Reshaping a nanobody against the KH-like domain of the GTPase Der

The target is the KH-like domain of the GTPase Der from Hahella chejuensis: AKWSTNQLTTLLEDAVSQHQPPMVNGRRIKLRYAHQGGSNPPLIIVHGNQTDALPNSYKRYLENTFRKVLKVVGTPIRFEFRSGE

The starting binder is a nanobody of 124 residues: QVQLQESGGGLVQPGGSLRLSCAASGFDIGLASTSWVRQAPGEGREWVSGISVTGRTRDYADSVKGRFTIARDNVKNTLYLLMDSLKSDDTAVYYCAKSRFIGGRFVLENPDSWGQGTQVTVSS

Backbone model:
Amino acid sequence: AKWSTNQLTTLLEDAVSQHQPPMVNGRRIKLRYAHQGGSNPPLIIVHGNQTDALPNSYKRYLENTFRKVLKVVGTPIRFEFRSGE
Amino acid sequence: QVQLQESGGGLVQPGGSLRLSCAASGFDIGLASTSWVRQAPGEGREWVSGISVTGRTRDYADSVKGRFTIARDNVKNTLYLLMDSLKSDDTAVYYCAKSRFIGGRFVLENPDSWGQGTQVTVSS
């Protein structure tokens, strides 16, 4: 399956609105957009700041939310979290 | 092409019930936030209800809380509005629209993507 950047970013915005990322080192982690970086298995790339500081529990929350909405529960799907300036 | 087609409106007595439907095409309704908006004659638009992409947030304008229920069928690619205990003040053209759920609020997208609407008339 393929998903557009708009679809994945819209889903990311919803997930963040439901449950905001934590503050780390006095700054809120911000997640800006998501896109598909590959297929077989699908790779979803989430861009933001301080993504290396995201707690594993928050990463799991996002991954579970994406898997449920994209109807891929039980199907391999990979996630990467990248920081950009 | 994003298209939305509303149906299910009609004439109903006060206290009556209606179910509105909004058939979506050109996008997957399960991957979008969507809302119902209404416009009474001579008035501006009023947001009525919205459902987030995940479906975890379903929210309503105070004027309709407890009487209206938003629902979504992702298999049929269709949004619904179940309206109970209808009042004359509910008389309006009802539109469905794509929205975004940002910062805990529903934000309507460009009106150019709205459908033609379906008329609901509540009169004794």

Residues are numbered sequentially along each chain, not by an antibody scheme. The site is mostly helical, taking in one stretch of the target from Asn6 to Gln18 and another around Thr65 and Val69. All structures and outcomes here come from comparing computed models of the complex, and none is measured.

At the start, binder Leu31 in CDR1 rests against target Gln7. In CDR2, Val53 and Thr54 both lie against target Asp14 and form backbone hydrogen bonds to it, Thr54 also touches target Val69, and Arg56 and Thr57 hydrogen-bond to target Thr65 and Gln18, respectively. In CDR3, Arg100 forms a salt bridge with target Glu13, Phe101 covers target Asp14 and Ser17, and both Phe101 and Gly103 make backbone hydrogen bonds to that serine.

Round 1 tries the replacement R100S, which is predicted to make the binder far inferior to the starting design. Arginine offers a long, positively charged side chain to target Glu13, whereas serine is short and neutral. The variant has no reliable placement on the target, so its contacts cannot be read, but loss of the salt bridge is a likely cause.

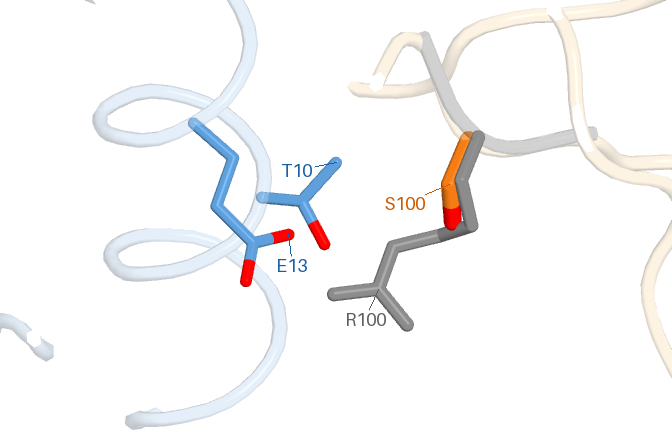
R100S beside target Thr10 and Glu13, with the old side chain in gray, the new one in orange and target residues in blue. Here and below, any dashes link polar atoms that lie close in one sampled model; a bond that most other predictions lack is treated as absent in the text.

Round 2 combines T54K and R100Y, and in the model the pair appears to leave the binder far worse at binding. Again the binding geometry is uncertain. Tyrosine cannot supply the charge that pairs with target Glu13, and a long lysine may fit poorly where threonine sits against target Asp14 and Val69. Either replacement could be responsible, and the starting design stays.

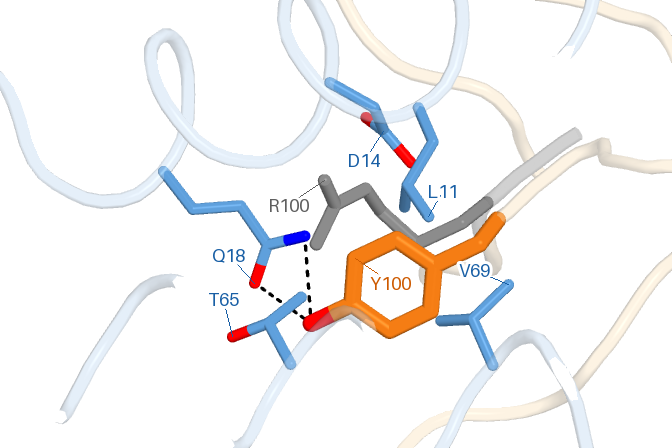
R100Y, with the old binder laid onto the new pose and target Leu11, Asp14, Gln18, Thr65 and Val69 drawn.

When S33T is introduced in round 3, the predicted verdict is a large improvement. Binder Ser33 in CDR1 has no consistent contact with the target, and threonine only grazes target Thr10, but binder Val53 now also packs against target Leu11. The direct contact seems too light to explain so much, so the added methyl group may help by settling the neighbouring CDR2 against the helix. This variant becomes the best design so far.

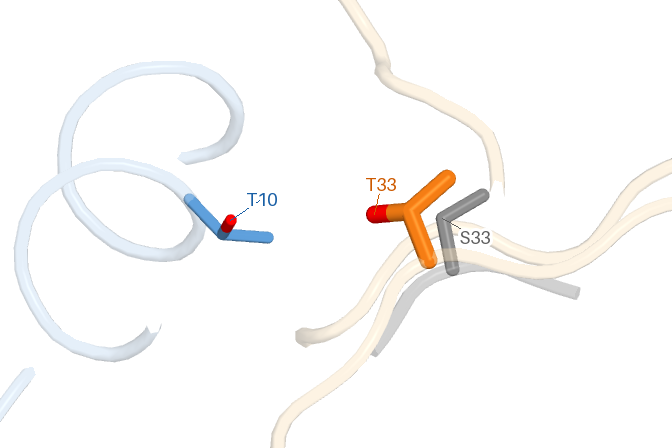
S33T beside target Thr10.

Round 4 tests T57S in CDR2, and the computed result is a setback. Both threonine and serine hydrogen-bond to target Gln18, so the contacts do not explain the difference. Threonine's methyl group may help hold its hydroxyl in a useful orientation. Binder Thr57 stays.

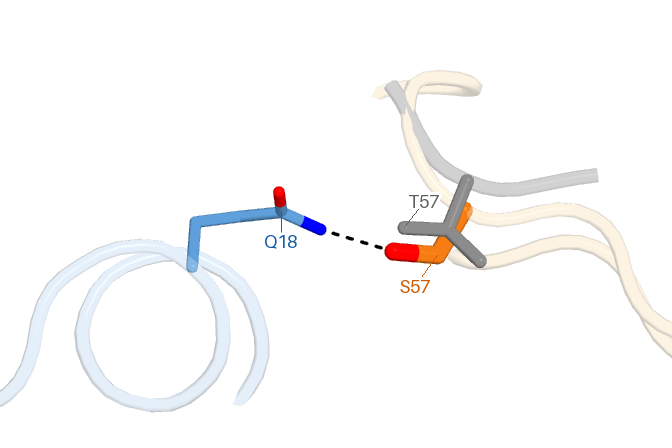
T57S beside target Gln18.

In round 5, T57S together with F101K strongly disfavors predicted binding. The model finds no dependable arrangement for this complex. Lysine removes the aromatic ring that lies over target Asp14 and Ser17, and a positive charge near an aspartate may be a poor substitute for that flat surface. Since T57S is a milder setback alone, F101K probably adds to the damage. Neither is kept.

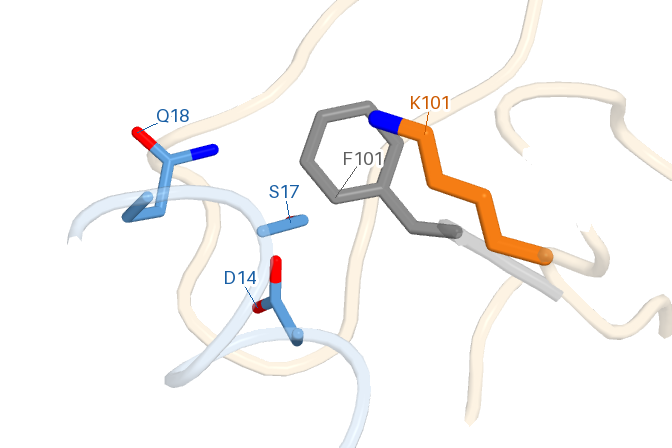
F101K with target Asp14, Ser17 and Gln18.

Round 6 brings D28T and F101Y, which are expected to make the binder superior to the best design so far. Tyrosine preserves what phenylalanine does, packing against target Asp14 and Ser17 and keeping the backbone hydrogen bond to Ser17. Binder position 28, in CDR1, has no lasting contact before or after, while binder Lys98 gains a hydrogen bond to target Asn6. That bond may contribute, but the gain cannot be assigned to either replacement alone. Both are carried forward.

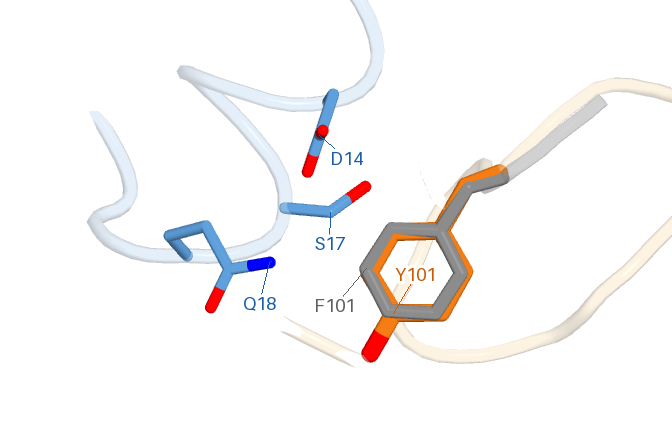
F101Y with target Asp14, Ser17 and Gln18.

In round 7, R56L and R58I in CDR2 appear to leave the modelled binder slightly better at binding. By this stage binder Arg56 lies against target Gln18, and leucine does the same, which suggests that a nonpolar side chain is enough for this contact. Neither arginine nor isoleucine at binder position 58 engages the target steadily. The contacts give no clear reason for the small gain, and both replacements are kept.

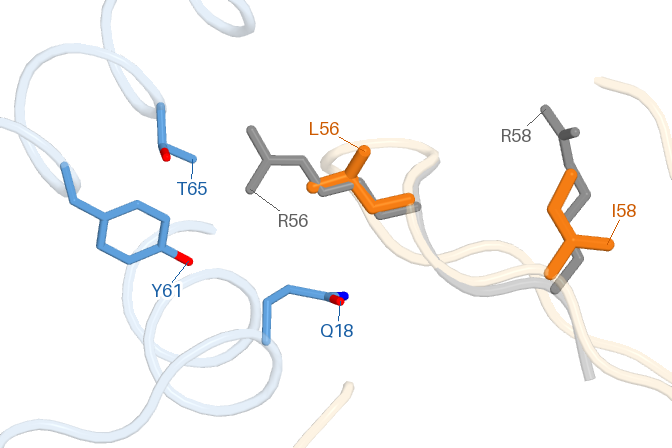
R56L and R58I with target Gln18, Tyr61 and Thr65.

With T57S and S99A introduced in round 8, the computed verdict is essentially no change. Binder Ser57 keeps the hydrogen bond to target Gln18, and Ala99 in CDR3 brushes target Thr10, where serine has no regular contact. Elsewhere, binder Glu109 gains a hydrogen bond to target Asn6, while binder Thr54 loses its packing against target Val69. These shifts may cancel out, and the pair is not adopted.

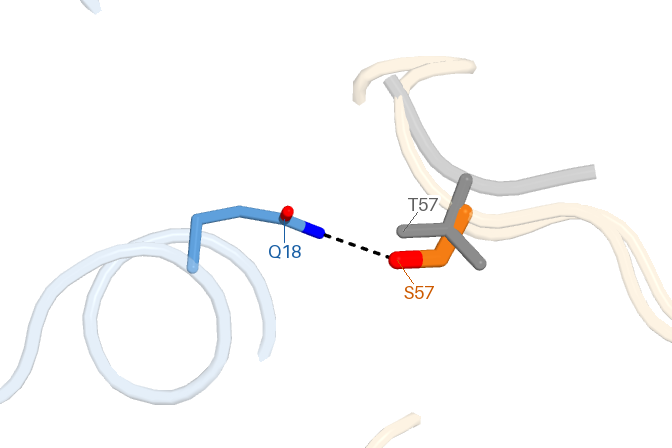
T57S shown with target Gln18.

Round 9 pairs V53L with G103S, and the prediction amounts to a large setback. Binder Val53 nestles against target Thr10, Leu11 and Asp14. Leucine keeps the first two contacts and the backbone hydrogen bond but stops packing against Asp14, and binder Leu31 and Thr54 both lose their packing with target Val69. Binder Ser103 retains glycine's backbone bond to target Ser17. The longer leucine may displace the surrounding loops, although a cost from replacing the flexible glycine cannot be excluded. Both are dropped.

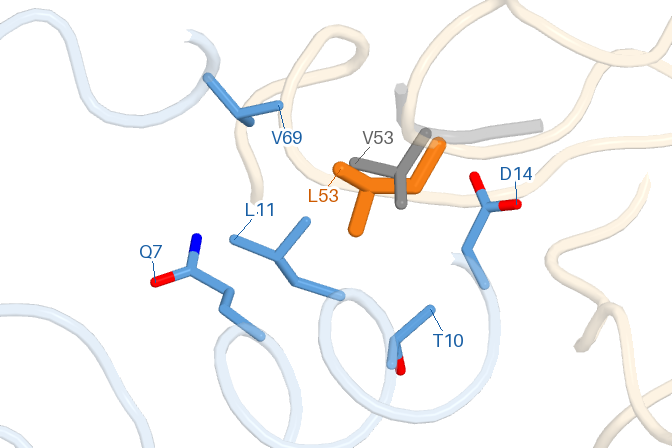
V53L among target Gln7, Thr10, Leu11, Asp14 and Val69.

In round 10, V53I with V107I disfavors binding in the model. Isoleucine, branched close to the backbone like valine, keeps the contacts of binder Val53 and also reaches target Val69. Binder position 107, in CDR3, has no stable contact in either form. The contacts therefore do not account for the decline, though the extra bulk at position 53 may crowd an already close fit. Both valines remain.

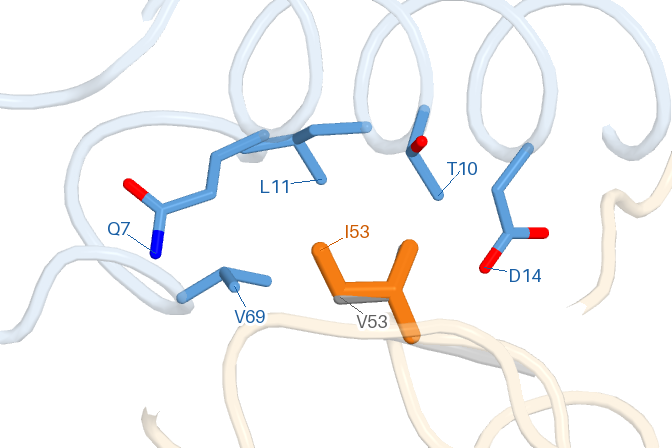
V53I among target Gln7, Thr10, Leu11, Asp14 and Val69.

Round 11 tries T28D and S99T, which are predicted to leave the binder on par with the best design so far. Restoring aspartate removes a faint contact that binder Thr28 by now makes with target Gln7, and neither serine nor threonine at binder position 99 holds a contact. Both positions seem peripheral to the interface, and the design keeps Thr28 and Ser99.

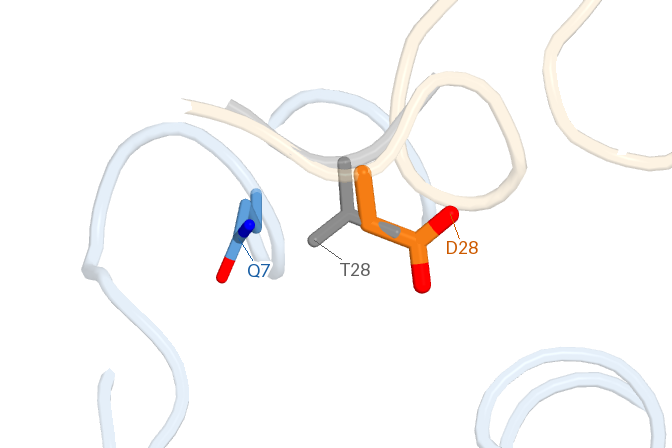
T28D beside target Gln7.

In round 12, G104S in CDR3 appears to leave the modelled binder no better or worse. Glycine only skims target Ser17, whereas serine hydrogen-bonds to it through its own backbone and also bonds to the backbone of Ser17. New hydrogen bonds need not bring a net gain, perhaps because the groups involved must give up bonds to water. Binder Gly104 stays.

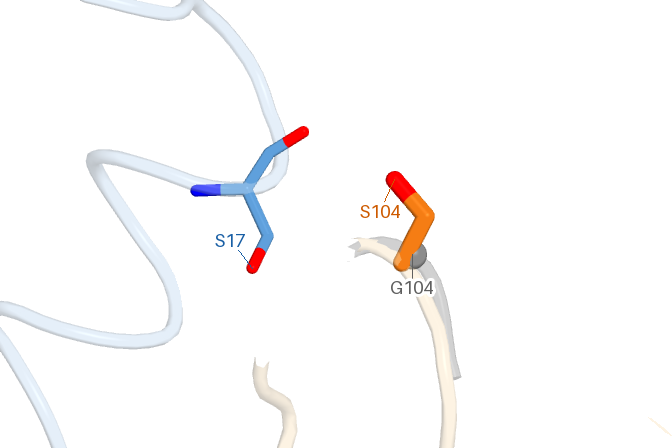
G104S beside target Ser17.

When L31R and K98L are introduced in round 13, the predicted verdict is severe impairment. In the best design so far, binder Leu31 packs against target Gln7 and Val69, and binder Lys98 in CDR3 hydrogen-bonds to target Asn6. The variant cannot be placed with confidence. Arginine brings a charge to a partly nonpolar contact, and leucine has no side-chain hydrogen bond donor, so either could do harm. Neither is carried forward.

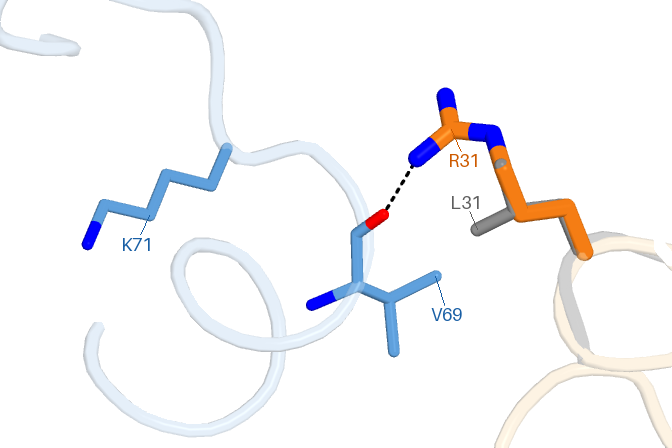
L31R, with the old binder laid onto the new pose and target Val69 and Lys71 drawn.

Round 14 tests L56H and E109N, and the computed result is a large setback. Histidine still lies against target Gln18, while asparagine loses the light touch that binder Glu109 in CDR3 has on target Asn6. Target Gln18 now hydrogen-bonds to binder Thr54 instead of Thr57, and binder Tyr101 loses its backbone bond to target Ser17. The pair seems to disturb the hydrogen bonding at this end of the helix, though the share of each replacement is unknown. Both are discarded.

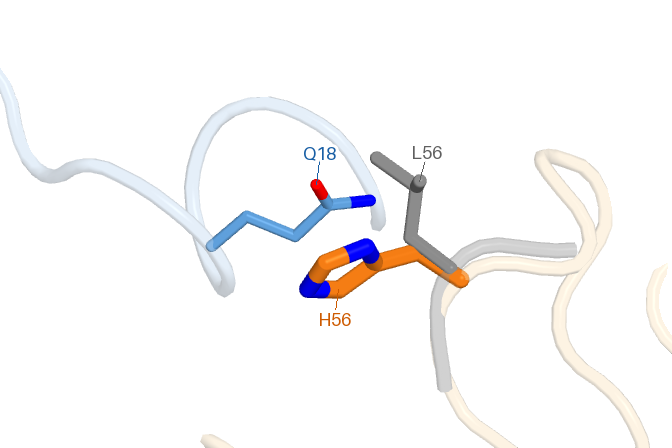
L56H beside target Gln18.

The best design overall is the one from round 7, which carries D28T, S33T, R56L, R58I and F101Y and is predicted to bind far better than the start, with a confidently modelled interface. Its sequence is: QVQLQESGGGLVQPGGSLRLSCAASGFTIGLATTSWVRQAPGEGREWVSGISVTGLTIDYADSVKGRFTIARDNVKNTLYLLMDSLKSDDTAVYYCAKSRYIGGRFVLENPDSWGQGTQVTVSS

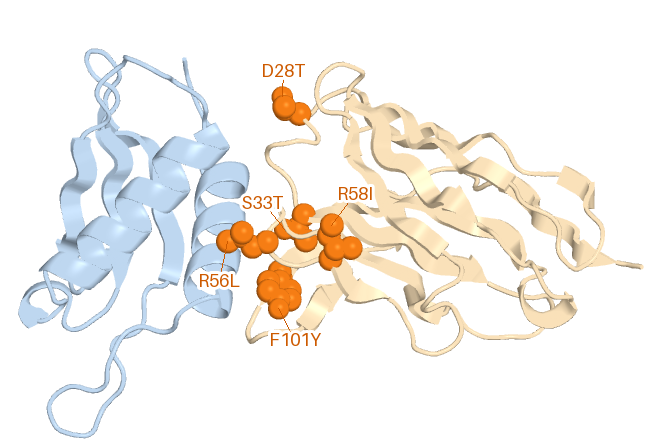
The whole final complex, with the target in pale blue, the binder in pale orange and the side chains that differ from the start as orange spheres.

The predictions favor a binder that surrounds target Asp14 with compact CDR2 residues. Binder Ser52, Val53 and Thr54 all hydrogen-bond to it, and Val53 also fits against target Thr10 and Leu11. Nearby, the models prefer threonine to serine at binder position 33, the one replacement that gives a large gain by itself. Target Gln18 is well served by leucine at binder position 56 and threonine at 57, and target Gln7 and Val69 by the nonpolar binder Leu31.

In CDR3, the predictions favor arginine at position 100 to pair with target Glu13, against which binder Ile102 also packs, and an aromatic ring at 101 over target Asp14 and Ser17. The best model also retains binder Lys98 for target Asn6 and backbone bonds from binder Tyr101 and Gly103 to target Ser17. The predictions argue against removing the charge at 100 and, on the evidence of paired replacements, against enlarging 53, losing the ring at 101, putting charged side chains at 31 or 54, or disturbing the bonds around target Ser17 and Gln18. An extra contact alone, as at binder position 104, is no assurance of better predicted binding.